# Tuning a helical minibinder against a bacterial monooxygenase

The starting design is an 81-residue minibinder that lays its second and third helices against an antibiotic biosynthesis monooxygenase from Gammaproteobacteria. Helix 2 follows a largely polar helical stretch of the target, while helix 3 covers a more hydrophobic surface running from the target's helices to a loop and a strand.

Target sequence: MAVHVLLESKIKSGQADQAIAFIQQNLDNVRSFDGCSQVKVLFDEPKQTMLFDEIWNSPDHHQRYIESISKSGVMATLVGFLEAPPTVSYLYPSAL

Starting binder: QNHLLLNLSPPQRKYFANQNKKFRELAKDVLEHIRERRRRRKKKKKKEEEEEEEEEDRETAKFAYAFLYQIFMQQAIAALQ

Structure prediction before any mutation:
């Protein structure tokens, strides 16, 4: 059953352009990762709040991606742009 | 008294232990990358800049730790309920 993964982050003041450039370099990797069917990157108007809106085949598939970027160093770089830890929600479609 | 970890069945205990192992190994991997980035910056050294970089690195490690905990440990706890 597909899962929607919402990752909300606060970007350090003055670092939005750098964070966006880094994310752009990594979008192909996440979008092609086994079990990923959607990654959209959303910002509020000042580009202080960032939301990754993702769809994965399961939480386990998403965890495998997190394992991969933790080992590669992508996680360390991405989190370095942030004012606080990202928050994550795992949400499932409803009949609504 | 009634702690979630003390009431786990053997398969549940193994699942939680596996998730905890993944979390700790990944946190260590991220910390090593933070340390490597610091090594690359070492050529430009004022004492004041060094202390500021160490503080930022500690914050980055803390944030990564909290994020990994959400992904692996909080999900494991939720799955056991």
């Amino acid at each position: 059953m597909a899962v929607h993964v919402l990752l909300e982050s606060k970007i350090k003041s003055g670092q939005a352009d750098q964070a966006i450039a880094f994310i752009q370099q990594n979008l192909d990797n996440v979008r092609s990762f086994d079990g990923c069917s959607q990654v959209k990157v959303l910002f509020d108007e000042p580009k202080q709040t960032m939301l990754f809106d993702e769809i994965w085949n399961s939480p386990d598939h998403h965890q495998r991606y997190i394992e991969s970027i933790s080992k590669s160093g992508v996680m360390a770089t991405l989190v370095g742009f942030l004012e606080a830890p990202p928050t994550v929600s795992y949400l499932y479609p409803s009949a609504l | 008294q009634n702690h979630l970890l003390l009431n786990l069945s053997p398969p549940q205990r193994k699942y939680f232990a596996n998730q905890n192992k993944k979390f700790r190994e990944l946190a260590k991997d991220v910390l090593e990358h933070i340390r490597e980035r610091r090594r690359r910056r070492k050529k430009k050294k004022k004492k004041e800049e060094e202390e500021e970089e160490e503080e930022e690195d500690r914050e980055t490690a803390k944030f990564a730790y909290a994020f990994l905990y959400q992904i692996f440990m909080q999900q494991a706890i939720a799955a056991l309920q």

All structures and changes in binding here are computed, not measured. Each round makes one or more substitutions in the best design so far, the incumbent.

## 1. A64E

What happens when A64E puts a charge on helix 3? The design is predicted to bind more weakly, so the starting sequence stays. Alanine only grazes target Val79, whereas glutamate reaches Met75 and hydrogen-bonds to the Ala76 backbone. Meanwhile, helix 2 loses contacts with target Ser70 and Lys71, suggesting that the larger, charged side chain is accommodated at its neighbours' expense.

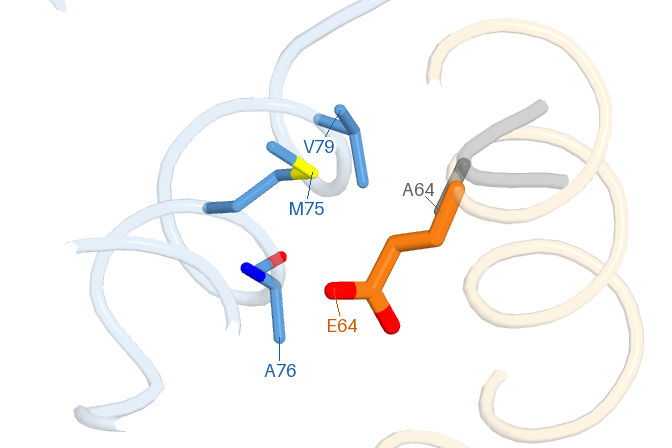
A64E, with the old side chain in gray, the new in orange, and target Met75, Ala76 and Val79 in blue. These views use one predicted model apiece and draw its polar contacts as dashes; only those that persist from model to model count as bonds in the text.

## 2. I71V

Does removing one carbon from helix 3 with I71V matter? Yes: predicted binding tightens, and this becomes the incumbent. Valine keeps the backbone hydrogen bond to target Gln63 and the contact with Ile66, trading Val88 for closer contact with Gln63. Binder Phe67 picks up target Val88, and binder Gln75 reaches target Pro59, so the smaller residue may let the helix settle better.

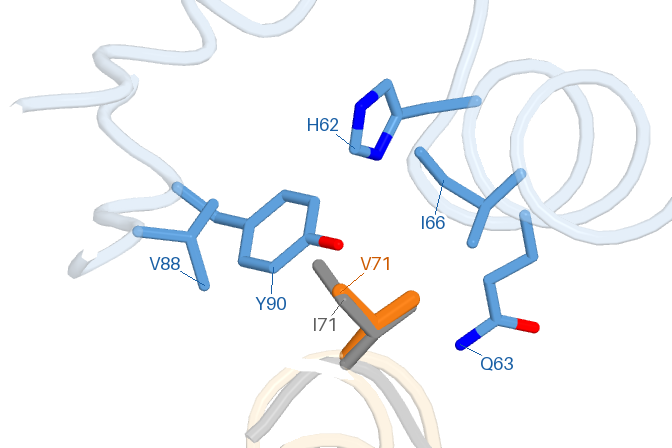
I71V beside target Gln63, Ile66 and Val88.

## 3. F63A

What follows when F63A removes a ring from helix 3? Predicted binding is about the same, and the incumbent stays. Phenylalanine spreads across target Val79 and the loop from Leu82 to Pro85, while alanine touches only Pro85. The contacts do not explain why this loss matters so little.

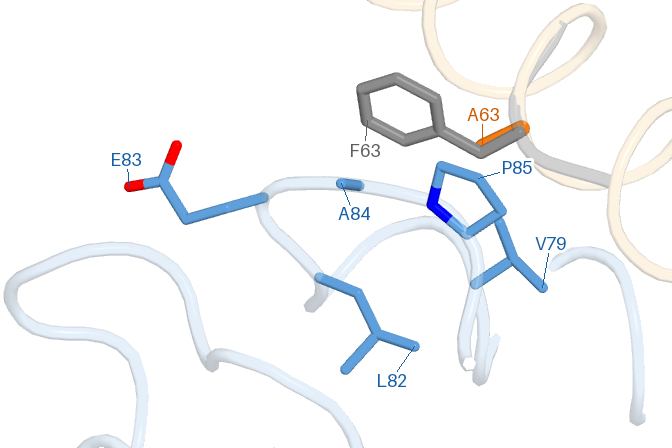
F63A with target Val79 and Leu82 through Pro85.

## 4. Q75S

How does Q75S, a shorter polar residue late in helix 3, fare? It is predicted to bind much more weakly and is dropped. Glutamine lies against target Pro59 and Tyr90; serine leaves both and hydrogen-bonds to target Gln63, which loses its backbone bond with binder Val71. Serine probably lacks the reach to support this end of the interface.

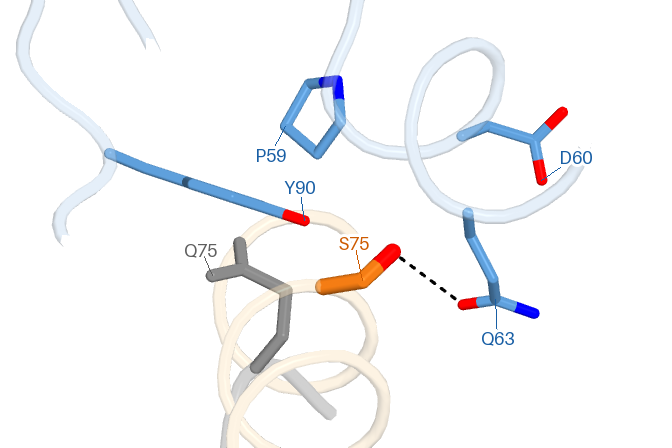
Q75S among target Pro59, Gln63 and Tyr90.

## 5. F72L

What does F72L, exchanging one hydrophobic residue for another, do to helix 3? Modelled binding weakens, so phenylalanine remains. Its ring spans target Gln63, Ile66 and Glu67, while leucine meets only Gln63. Binder Val71 also loses its backbone hydrogen bond. A broad, flat side chain seems better suited to covering this target helix.

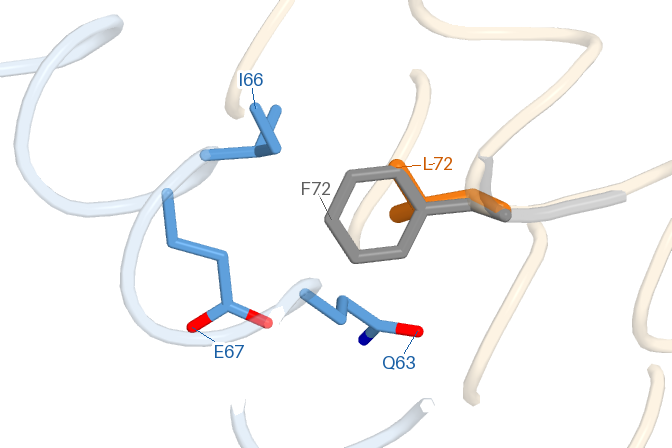
F72L against target Gln63, Ile66 and Glu67.

## 6. L26N

And if L26N makes helix 2 more polar? The variant is predicted to bind more weakly and is set aside. Asparagine keeps leucine's contacts with target Glu67 and Ser70 but loses Lys71. Nearby, binder Lys22 switches its salt bridge from target Glu67 to Asp60, and hydrogen bonds to target Gln63 disappear. The amide may unsettle the surrounding polar network.

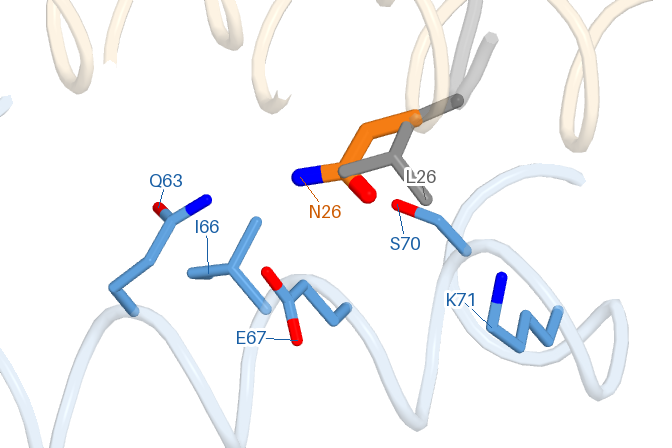
L26N near target Glu67, Ser70 and Lys71.

## 7. L26Q/H33N

How do two amides on helix 2, L26Q/H33N, compare with the incumbent? Binding is expected to be weaker, and neither is kept. Binder Gln26 loses target Lys71. Binder Asn33 preserves histidine's hydrogen bonds to the target backbone at Lys71 and Gly73 but covers less of that region. The salt bridge to target Glu67 breaks again, echoing the previous round, though either substitution could be responsible.

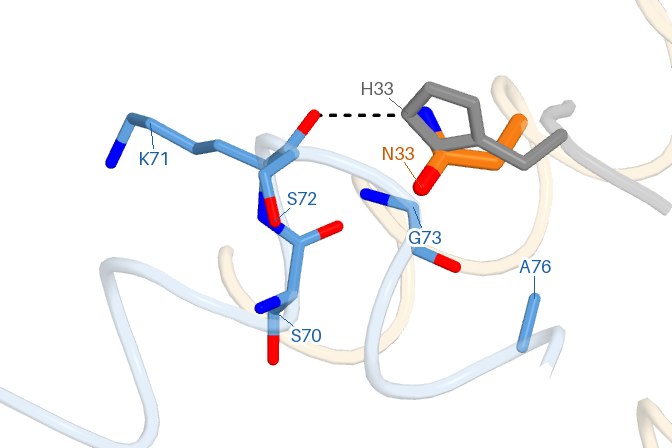
H33N alongside target Lys71, Ser72 and Gly73.

## 8. V30R/L68F

What comes of enlarging a side chain on each helix with V30R/L68F? The pair is predicted to bind far more weakly and is discarded. In the incumbent, Val30 nestles against target Ser70, Met75 and Ala76, while binder Leu68 just brushes target Ile66 and Ser70. The variant cannot be placed reliably on the target, so crowding is only a guess, and neither substitution can be singled out.

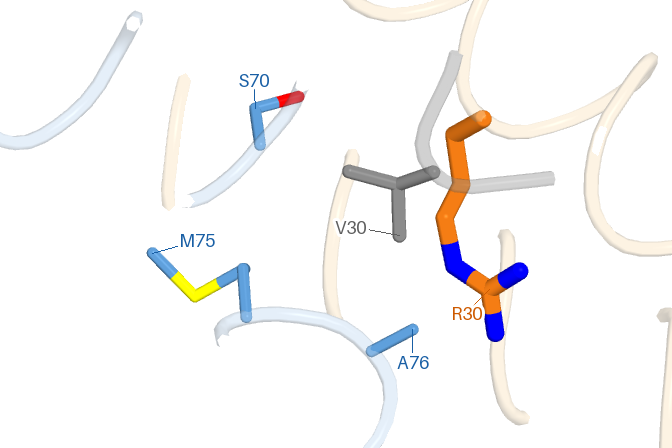
V30R with target Ser70, Met75 and Ala76.

## 9. I34V/Q70E

Where does I34V/Q70E, trimming helix 2 and adding a charge to helix 3, lead? To weaker predicted binding, leaving the incumbent in place. Binder position 34 scarcely meets target Ala76 either way. Binder Gln70 hydrogen-bonds to the target backbone at Pro86 and Val88, but glutamate keeps only the Val88 bond. A carboxylate cannot donate a hydrogen to proline's carbonyl, a plausible cause that this pairing does not isolate.

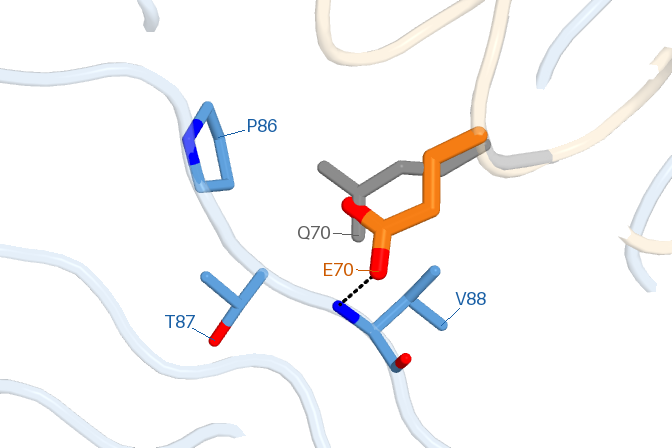
Q70E beside target Pro86, Thr87 and Val88.

## 10. Q75F

What about an aromatic ring late in helix 3, through Q75F? This design is predicted to bind more weakly, so glutamine stays. Both side chains rest against target Pro59 and Tyr90, and the contacts offer no explanation. Taken with the serine result, this suggests that the position favors length and polarity together.

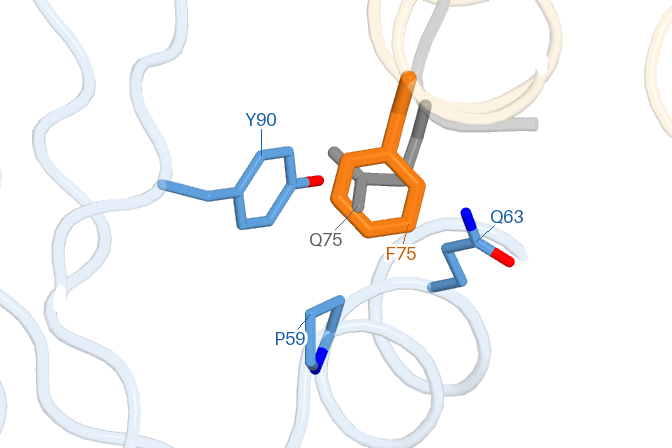
Q75F among target Pro59, Gln63 and Tyr90.

## 11. L26Q/Q70M

Suppose L26Q/Q70M adds an amide to helix 2 and removes one from helix 3: what then? Computed binding is weaker, and the incumbent holds. Binder Gln26 again loses target Lys71. Methionine touches target Thr87 but gives up glutamine's hydrogen bonds to the Pro86 and Val88 backbone. Both substitutions may contribute, since an exposed strand edge generally benefits from a polar partner and position 26 has already proved sensitive.

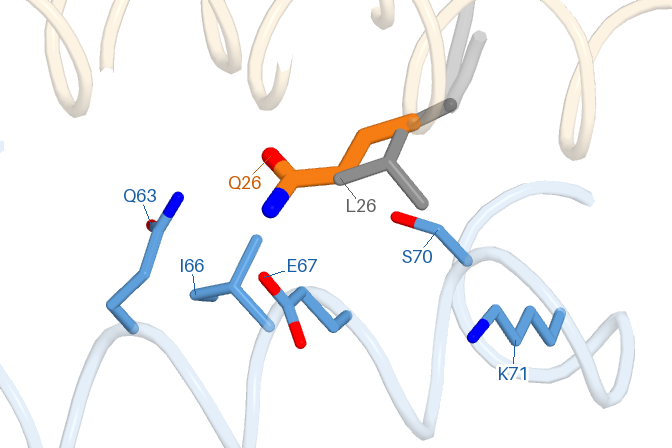
L26Q near target Glu67, Ser70 and Lys71.

## 12. L68V

How much does shortening a helix 3 leucine with L68V change? A great deal: predicted binding is far weaker, and leucine is retained. Leu68 only skims target Ile66 and Ser70, yet with valine no dependable bound arrangement emerges. Direct contacts do not explain this. Leucine may support the binder's own fold, as it favors helices more than β-branched valine does.

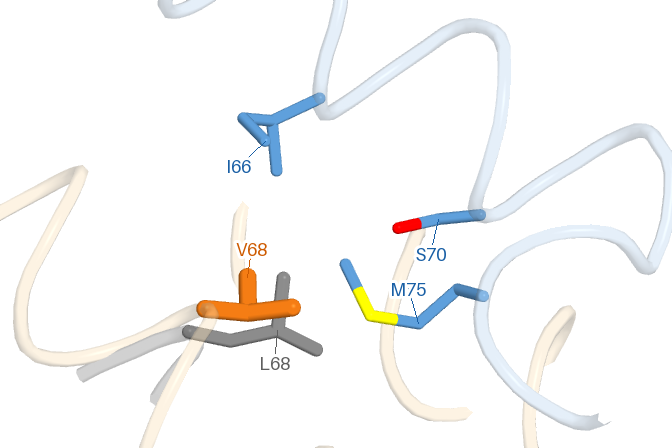
L68V with target Ile66, Ser70 and Met75.

## 13. K22R/H33V

What does K22R/H33V do on helix 2? The design is predicted to bind more tightly and becomes the incumbent. Binder Lys22 pairs only with target Glu67, whereas arginine bridges Asp60 and Glu67 and hydrogen-bonds to Gln63. Binder Val33 gives up histidine's hydrogen bonds to the target backbone but still touches Gly73. Arginine's broad guanidinium group, able to serve several partners, may drive the gain, though neither substitution is tested alone.

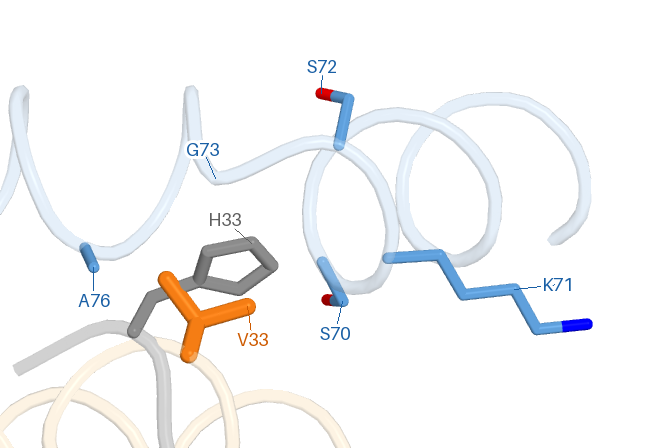
H33V alongside target Lys71, Ser72 and Gly73.

## 14. R22K/F63L

What if R22K/F63L restores the lysine while replacing a ring on helix 3? Modelled binding weakens sharply, so both are dropped. Lysine barely reaches target Gln63 and Glu67, and arginine's salt bridges vanish. Binder Leu63 covers much the same patch as phenylalanine, exchanging target Glu83 for Leu82. Since alanine is tolerated there in round 3, losing arginine is the likelier cause, though it is unproven.

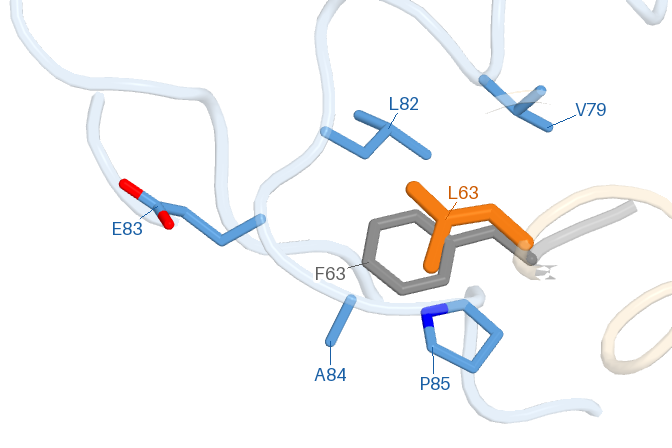
F63L with target Val79 and Leu82 through Pro85.

## 15. L26A

How does L26A, cutting a helix 2 side chain to a methyl group, turn out? It is predicted to bind more tightly and is carried forward. Leucine's contacts with target Glu67, Ser70 and Lys71 shrink to a faint touch on Ser70. However, binder Asp29 gains contact with target Ser70 and a salt bridge to Lys71, and binder Val30 regains target Met75. Removing bulk may let these neighbours settle in a way the larger amides do not.

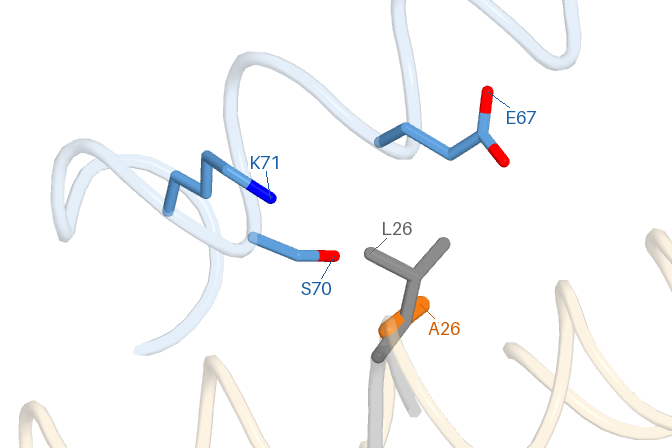
L26A facing target Glu67, Ser70 and Lys71.

## 16. A26S/E53G

Does A26S/E53G, with one substitution on each helix, shift the balance? Predicted binding is essentially unchanged, and the incumbent stands. Like alanine, binder Ser26 hardly meets the target, just grazing Glu67 and Ser70. Binder position 53 makes no lasting target contact before or after. The result fits a preference for small size at position 26.

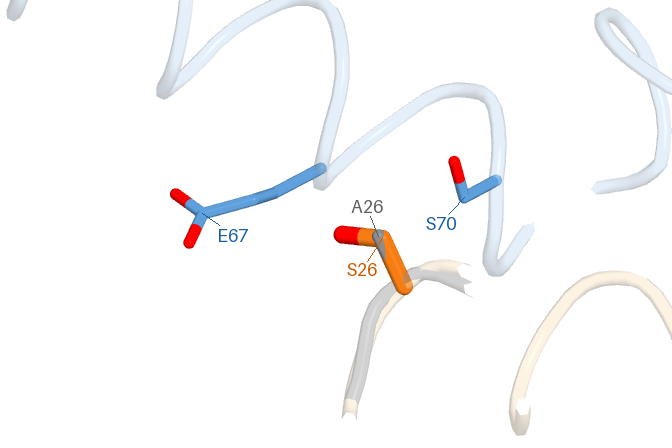
A26S opposite target Glu67 and Ser70.

## The resulting design and what the target favors

The best design is the one from round 15, carrying K22R/L26A/H33V/I71V. It is predicted to bind much more tightly than the start, and its interface is modelled with confidence.

Final binder: QNHLLLNLSPPQRKYFANQNKRFREAAKDVLEVIRERRRRRKKKKKKEEEEEEEEEDRETAKFAYAFLYQVFMQQAIAALQ

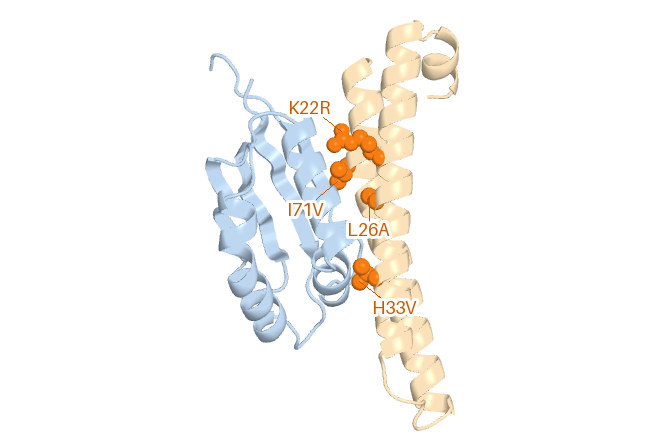
The final complex, with the target in pale blue, the binder in pale orange, and the K22R/L26A/H33V/I71V side chains as orange spheres.

On binder helix 2, the predictions favor arginine at 22 to engage target Asp60, Gln63 and Glu67, a gain seen together with valine at 33. They also favor a small residue at 26, with binder Asp29 pairing with target Lys71 and binder Val30 resting against target Met75.

On helix 3, Phe67, which is never varied, sits in a hydrophobic patch including target Leu7, Ile66 and Met75. Around it, the predictions favor a compact valine at binder position 71, an aromatic ring at 72, glutamine at 75 and leucine at 68, despite that leucine's slight contact. Glutamine at 70 appears suited to the target's exposed backbone, while the ring at binder position 63 seems dispensable.

The predictions argue against giving the binder glutamate at 64, asparagine at 26, valine at 68, leucine at 72, or serine or phenylalanine at 75. Glutamine at 26, added bulk at 30 and 68, and replacements for Gln70 also look unfavorable, though that evidence comes only from paired substitutions.